Designing an antibody Fv against a viral CD59 homolog

A lysine projects from a strand of the target, the surface glycoprotein CD59 homolog of Saimiriine herpesvirus 2, and all three heavy-chain binding loops of the starting antibody gather around it.

Target sequence: LQCYNCSHSTMQCTTSTSCTSNLDSCLIAKAGSGVYYRCWKFDDCSFKRISNQLSETQLKYHCCKKNLCNVNKGIEN

Starting design: VH: QVQLVQSGAEVKKPGASVKVSCKASGYTFTQYNIHWVRQAPGQGLEWMGYIDPFDGKTKYNEKFKGKATMTSDTSASTAYMELSSLRSDDTAVYYCARSTITYYYFDYWGQGTTVTVSS VL: DIVMTQSPSTLSASVGDRVTITCKASQSVEDWLAWYQQKPGKAPKLLISDATSLQSGVPSRFSGSGSGTEFTLTISSLQPDDFATYFCQQDDRTPLTFGQGTKLEIK

The two are predicted to dock like this:
Amino acid sequence: LQCYNCSHSTMQCTTSTSCTSNLDSCLIAKAGSGVYYRCWKFDDCSFKRISNQLSETQLKYHCCKKNLCNVNKGIEN
Amino acid sequence: QVQLVQSGAEVKKPGASVKVSCKASGYTFTQYNIHWVRQAPGQGLEWMGYIDPFDGKTKYNEKFKGKATMTSDTSASTAYMELSSLRSDDTAVYYCARSTITYYYFDYWGQGTTVTVSS
Amino acid sequence: DIVMTQSPSTLSASVGDRVTITCKASQSVEDWLAWYQQKPGKAPKLLISDATSLQSGVPSRFSGSGSGTEFTLTISSLQPDDFATYFCQQDDRTPLTFGQGTKLEIK
């Protein structure tokens, strides 16, 4: 599985990585003005787990199971 | 039991404005985007744009910039679309529909609001 | 903008027939494609997402195929309830665009 992988970015994420076998999904998480893009364990796709790992208290998030699916269509390059 | 319930039909004269509402229930309002799609009589579907209730950001189809204004009120779980300077070719059914951040297909739609513009 | 072209515009078929509707994209949309059914006076209903994924509660006689620029929606055995207009929609990039629609008339 390949996912976009960027730290809290306000710009389009163009960096991707191959996920380790235990990370079976891609995460996109909106927090403040920026967006996180990570490989993620689907069972950890919850507010509590994401909030704790990212140290963010307000989140909009989604986990998906296709290559490079964690795209932010609100920012088009 | 996700629902999107829209405001009722409107009849307007050319030059007027109209504001259509879309009230969401059965899910966390800020976790999904709200899109607006129009369908003129006997015609296909046109995407107009969306609002993200999480941060209030919008993206418009260029065709509808200056015509449509999309807003939301998170305390009311309601999205709005205002159409300005109405013309007869703005006569259509206007739908709201929700998407995730990444998948912009629409699993739930409002029932539609008919806007009729006639002189 | 990505232009989505459906064919045919109108299709007449009998109950029990196998029917196919084609959707062509002007540029590759990979598998970022959805199919909707719309009955008169009603909002569209999502049938297929990601080109091939059947939505929950949609009868198994509906199927989707294709990738890139050409997609098909197939109804394997047409039922009276399938009288409707069908739309494809790409969600690869904004502006989101729909096909012109295919009206399925049942005799």

Every structure and outcome here is a computed prediction, with nothing measured experimentally. Numbering is sequential along each chain, making that lysine target K60. Binder residues are marked heavy-chain or light-chain, and unmarked residues belong to the target. Each trial is compared with the baseline, the best design so far.

1. What do heavy-chain D55H and T102L do together? The predicted effect is strongly negative. In the baseline, the CDR-H2 aspartate forms a salt bridge with K30, and the CDR-H3 threonine's backbone hydrogen-bonds to K73. The variant cannot be placed reliably on the target, so its contacts cannot show which substitution is responsible.

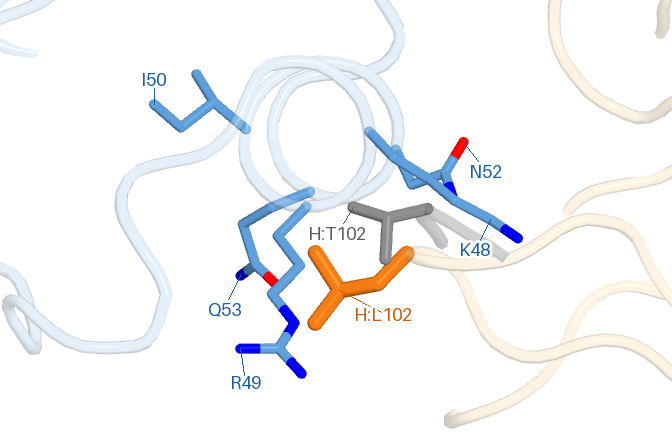
Heavy-chain T102L near target K48, R49 and I50, with the old binder laid onto the new pose, the old side chain gray, the new one orange and target residues blue. In every panel, a dashed line is a polar contact in that particular model; a bond that most other predictions lack is treated as absent in the text.

2. How does heavy-chain T102S fare with light-chain D92I? The pair is predicted to boost binding greatly. Serine keeps the backbone bond to K73, adds hydrogen bonds to the backbones of C69 and V71, and nestles against V71, while heavy-chain Y103 gains contact with C69. The CDR-L3 position only grazes K73 before and after. A small hydroxyl side chain probably suits this target loop, although neither substitution is tested alone. Both enter the baseline.

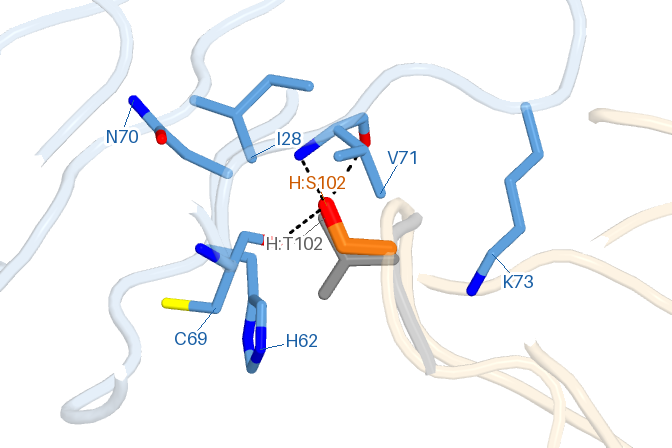
Heavy-chain T102S with target C69, N70, V71 and K73.

3. What follows from heavy-chain Y50N and light-chain D31Q? They are predicted to diminish binding sharply. The CDR-L1 aspartate lies against K66 and pairs with its charge, whereas neutral glutamine finds no lasting partner. The CDR-H2 tyrosine's faint contact with K73 and G74 also disappears. The pose shifts, and heavy-chain D52 and F54 lose their hold on K30, suggesting that the damage spreads across the interface.

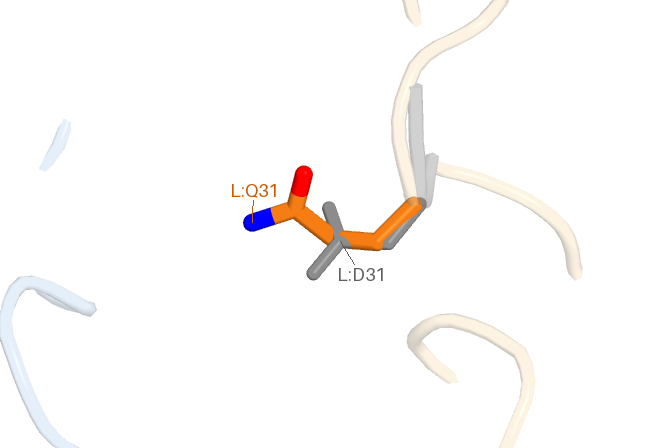
Light-chain D31Q, with the old binder laid onto the new pose and no target residue near enough to draw.

4. What about heavy-chain F54D with light-chain D91E? The predicted effect is negative and large. The baseline's CDR-H2 phenylalanine covers K30, Q58, L59 and K60, and its CDR-L3 aspartate forms a salt bridge with K73. Losing the ring or lengthening the acid could spoil the fit, but no dependable pose emerges to settle the matter.

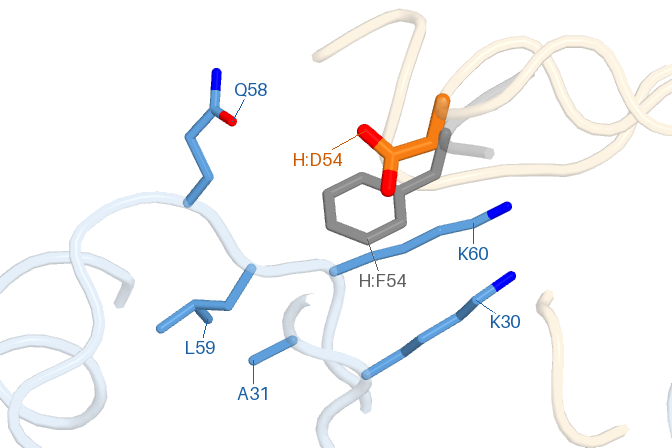
Heavy-chain F54D with target K30, A31, Q58, L59 and K60.

5. How do heavy-chain Q31N and I101W compare with the baseline? They are predicted to diminish binding. In CDR-H1, glutamine hydrogen-bonds to the backbones of L59 and Y61, but the shorter asparagine reaches only Y61. In CDR-H3, tryptophan keeps isoleucine's contacts with I28 and K60, leaves Y61 and spreads onto A29, K30 and N72. Heavy-chain D52 loses its salt bridge to K30, perhaps through crowding.

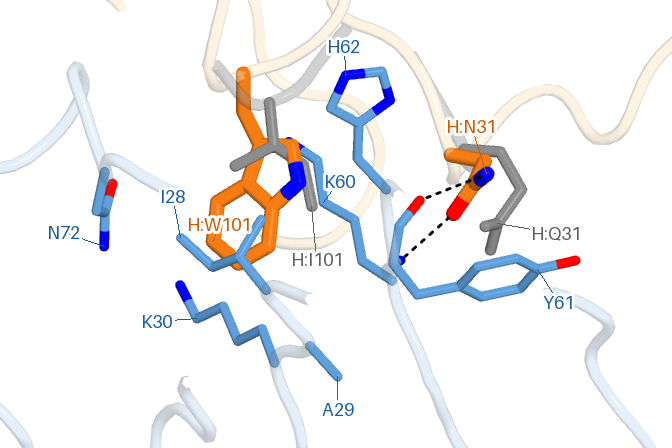
Heavy-chain I101W and Q31N with target I28, K30, K60 and Y61.

6. What happens with heavy-chain F54W and K59E? The predicted effect is about neutral, and the baseline stands. Tryptophan covers much the same patch as phenylalanine, including K30, L59 and K60, so either aromatic ring seems acceptable. Further along CDR-H2, glutamate trades lysine's E76 salt bridge and bond to the K73 backbone for a hydrogen bond to N77.

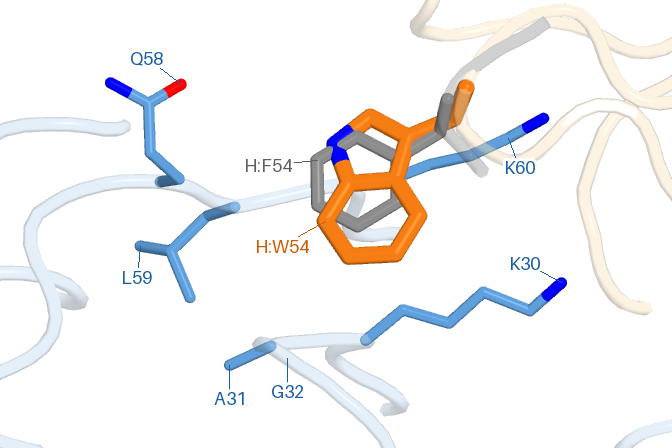
Heavy-chain F54W with target K30, A31, G32, L59 and K60.

7. Where do heavy-chain T30E and light-chain W32E lead? Their predicted effect is negative. The heavy-chain position merely brushes K60 either way. The CDR-L1 tryptophan rests against K66, C69 and K73, while glutamate offers only a salt bridge to K73. The new charge pair apparently cannot replace a broad ring surface.

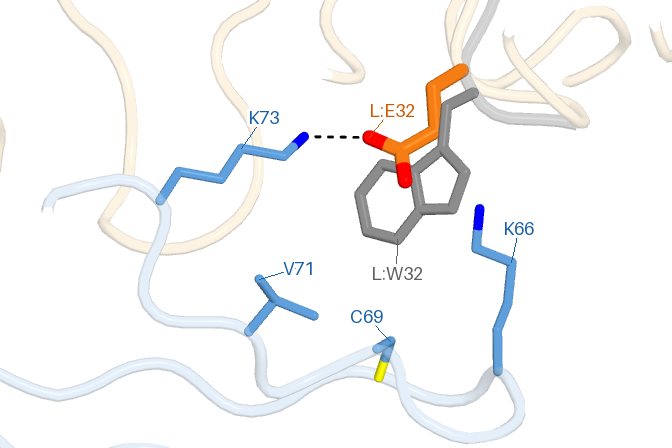
Light-chain W32E with target K66, C69, V71 and K73.

8. What comes of heavy-chain N33D and Y104F plus light-chain D91Y and I92Y? The set is predicted to diminish binding. Heavy-chain D33 turns a hydrogen bond to K60 into a salt bridge, but light-chain Y91 gives up the salt bridge to K73, keeping only the backbone bond. The other two positions meet K73 as before. Losing that lysine's acidic partner is a plausible cause, though it is not isolated.

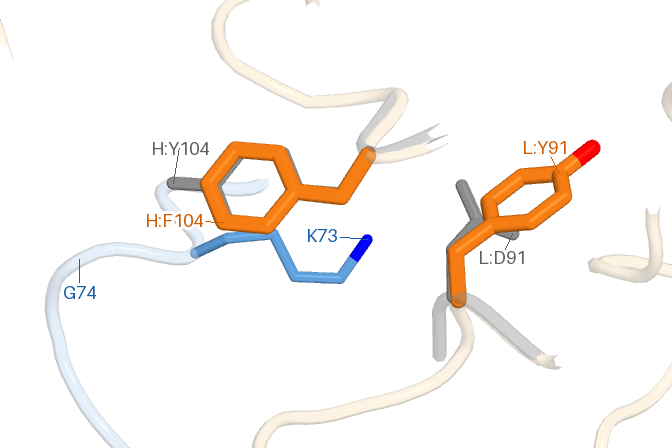
Heavy-chain Y104F and light-chain D91Y with target K73 and G74.

9. How do heavy-chain K59Y and light-chain D31Y fare? Predicted binding is essentially unchanged, and neither is kept. The heavy-chain tyrosine exchanges bonds to K73 and E76 for packing against G74 and E76 and a bond to the G74 backbone. The light-chain tyrosine loses the K66 salt bridge but, unlike glutamine in trial 3, stays against that lysine. Contact may therefore count for more than charge here.

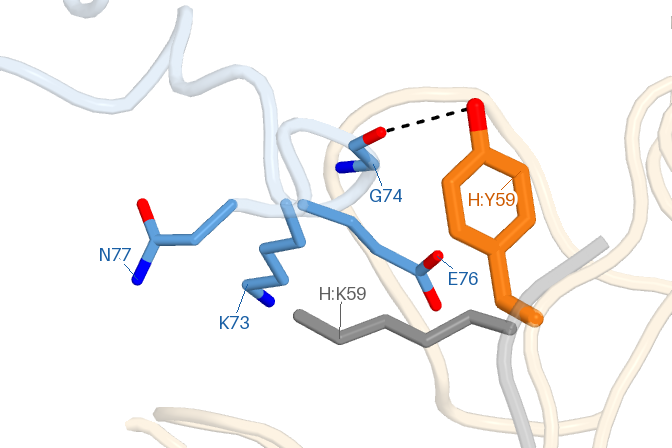
Heavy-chain K59Y with target K73, G74, E76 and N77.

10. What do heavy-chain Q31E and Y103D bring? The predicted effect is strongly negative. Glutamate lacks glutamine's amide donor and loses the bonds to the L59 and Y61 backbones. In CDR-H3, tyrosine lies across H62, C64, K66 and C69, whereas aspartate only hydrogen-bonds to H62. Two parts of the interface thin out at once, and either could contribute.

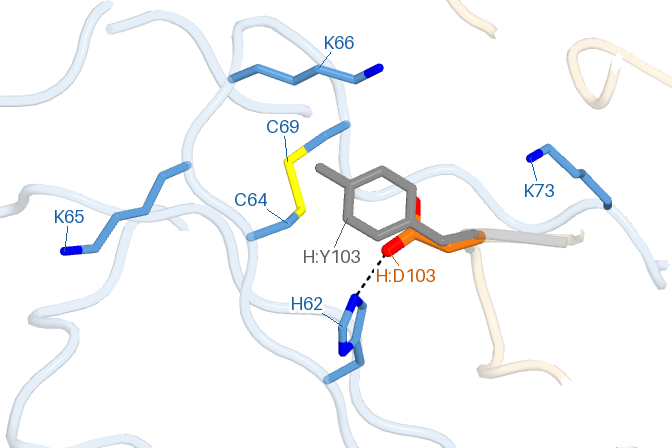
Heavy-chain Y103D with target H62, C64, K66 and C69.

11. What if heavy-chain S102T and Y104F join light-chain S53R and I92L? Together they are predicted to diminish binding. The restored threonine touches I28, C69, N70 and V71 but lacks serine's hydrogen bonds to the C69 and V71 backbones. Phenylalanine still meets K73, and the light-chain positions make little or no contact. As trial 2 also suggests, threonine's extra methyl may keep its hydroxyl out of position.

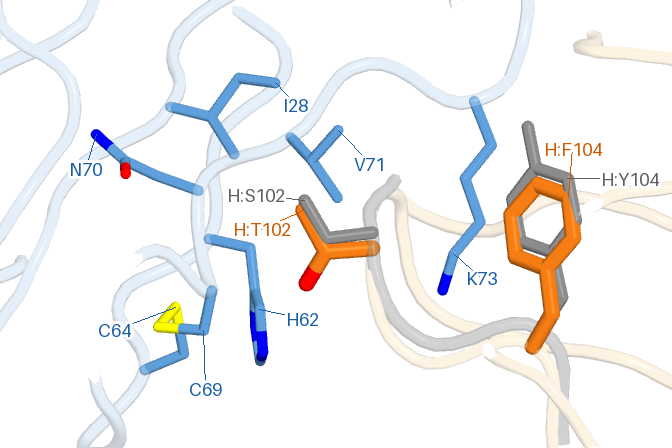
Heavy-chain S102T and Y104F with target I28, C69, V71 and K73.

12. How does the design respond to heavy-chain N33S and Y103N? The predicted effect is roughly neutral, leaving the baseline in place. Serine preserves the CDR-H1 hydrogen bond to K60. Asparagine replaces tyrosine's broad packing with a hydrogen bond to H62, just as aspartate does. The ring thus seems dispensable, and trial 10 more likely reflects the added negative charge or the lost glutamine bonds.

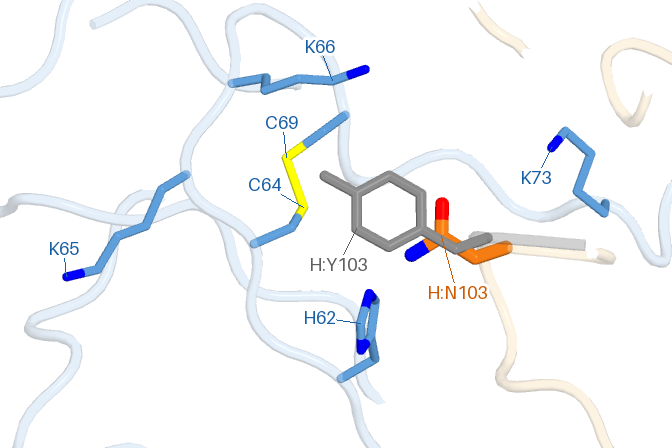
Heavy-chain Y103N with target H62, C64, K66 and C69.

13. What results from heavy-chain K57D and Y105D? The predicted effect is slightly positive, and both join the baseline. Neither position, in CDR-H2 and CDR-H3 respectively, holds the target before or after, and contacts with K73 and K66 are lost elsewhere. The contacts do not explain the gain, though extra negative charge might suit this lysine-rich site from a distance.

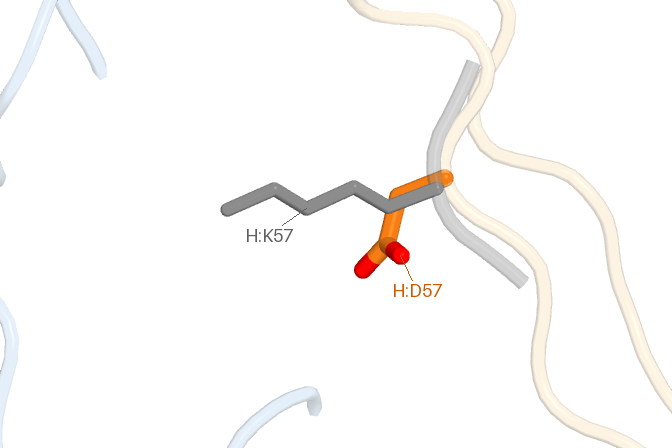
Heavy-chain K57D, with no target residue near enough to draw.

14. What about heavy-chain Y104F with light-chain E30R, T52S and P95S? They are predicted to boost binding slightly, and all are carried forward. Phenylalanine lies against K73 as tyrosine does, arginine newly skims N67, and the other two positions stay clear of the target. Light-chain T94 gains a bond to the K73 backbone and heavy-chain K59 engages G74, while light-chain W32 leaves K73. Removing proline may let CDR-L3 adjust, but no single substitution can be credited.

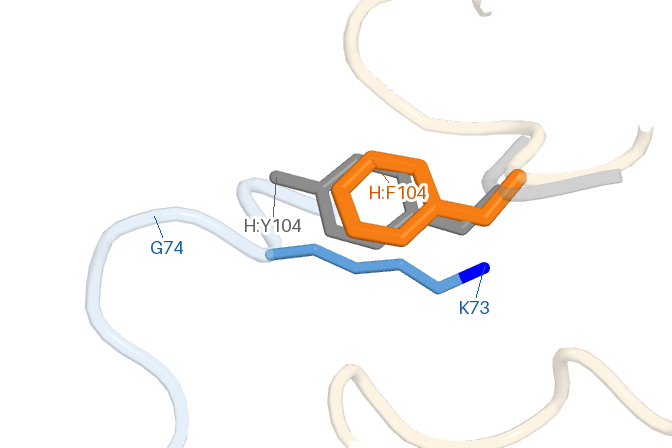
Heavy-chain Y104F with target K73 and G74.

15. How do heavy-chain F54Q and I101L perform? The predicted effect is negative. Phenylalanine spans K30, A31, Q58, L59 and K60, but glutamine retains only K60. Leucine keeps most of isoleucine's packing, losing Y61 and adding a backbone bond to K73. The missing ring is the likelier cause, consistent with trials 4 and 6.

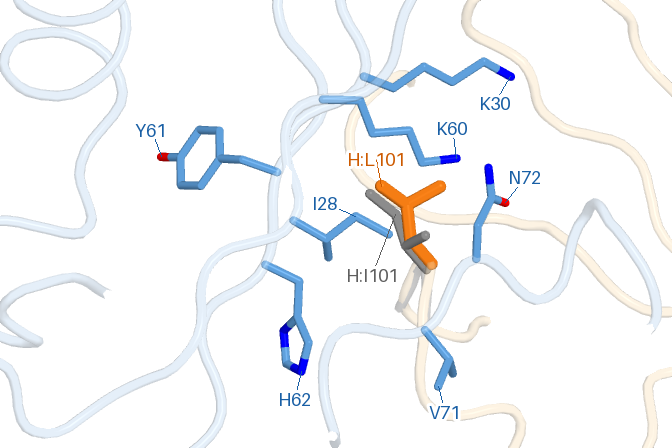
Heavy-chain I101L with target I28, K30, K60 and Y61.

The best design comes from trial 14. It carries heavy-chain K57D, T102S, Y104F and Y105D with light-chain E30R, T52S, D92I and P95S. Together these are predicted to boost binding greatly over the start, and the interface is modelled with confidence.

Final design: VH: QVQLVQSGAEVKKPGASVKVSCKASGYTFTQYNIHWVRQAPGQGLEWMGYIDPFDGDTKYNEKFKGKATMTSDTSASTAYMELSSLRSDDTAVYYCARSTISYFDFDYWGQGTTVTVSS VL: DIVMTQSPSTLSASVGDRVTITCKASQSVRDWLAWYQQKPGKAPKLLISDASSLQSGVPSRFSGSGSGTEFTLTISSLQPDDFATYFCQQDIRTSLTFGQGTKLEIK

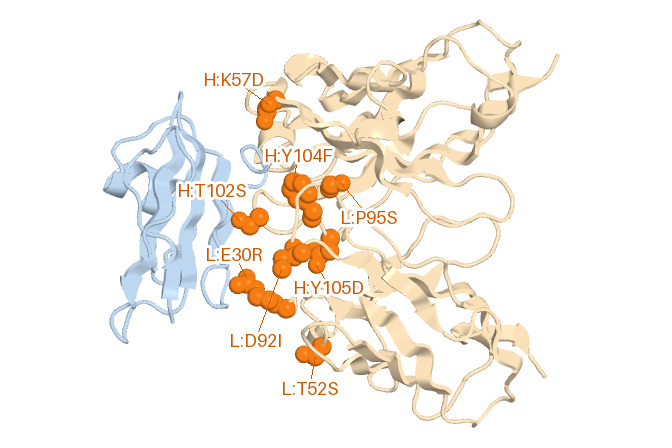
The final complex, with the target pale blue, the binder pale orange and side chains that differ from the start as orange spheres.

The predictions favor a binder that meets the target's lysines with both acids and nonpolar surfaces. Around K30 and K60, that means heavy-chain D52 and D55, an aromatic ring at heavy-chain 54, isoleucine at heavy-chain 101 and a small polar residue at heavy-chain 33. K66 is served by light-chain D50 and W32 and a residue that stays in contact at light-chain 31. K73 takes light-chain D91 and a ring at heavy-chain 104. The predictions also favor hydrogen bonds to the target's backbone from heavy-chain Q31 and S102.

Because substitutions are always tested in groups, the cautions are inferences. Avoid side chains bulkier than serine at heavy-chain 102, nonaromatic polar ones at heavy-chain 54, acids at heavy-chain 31 and 103 together, and the loss of light-chain W32 or D91.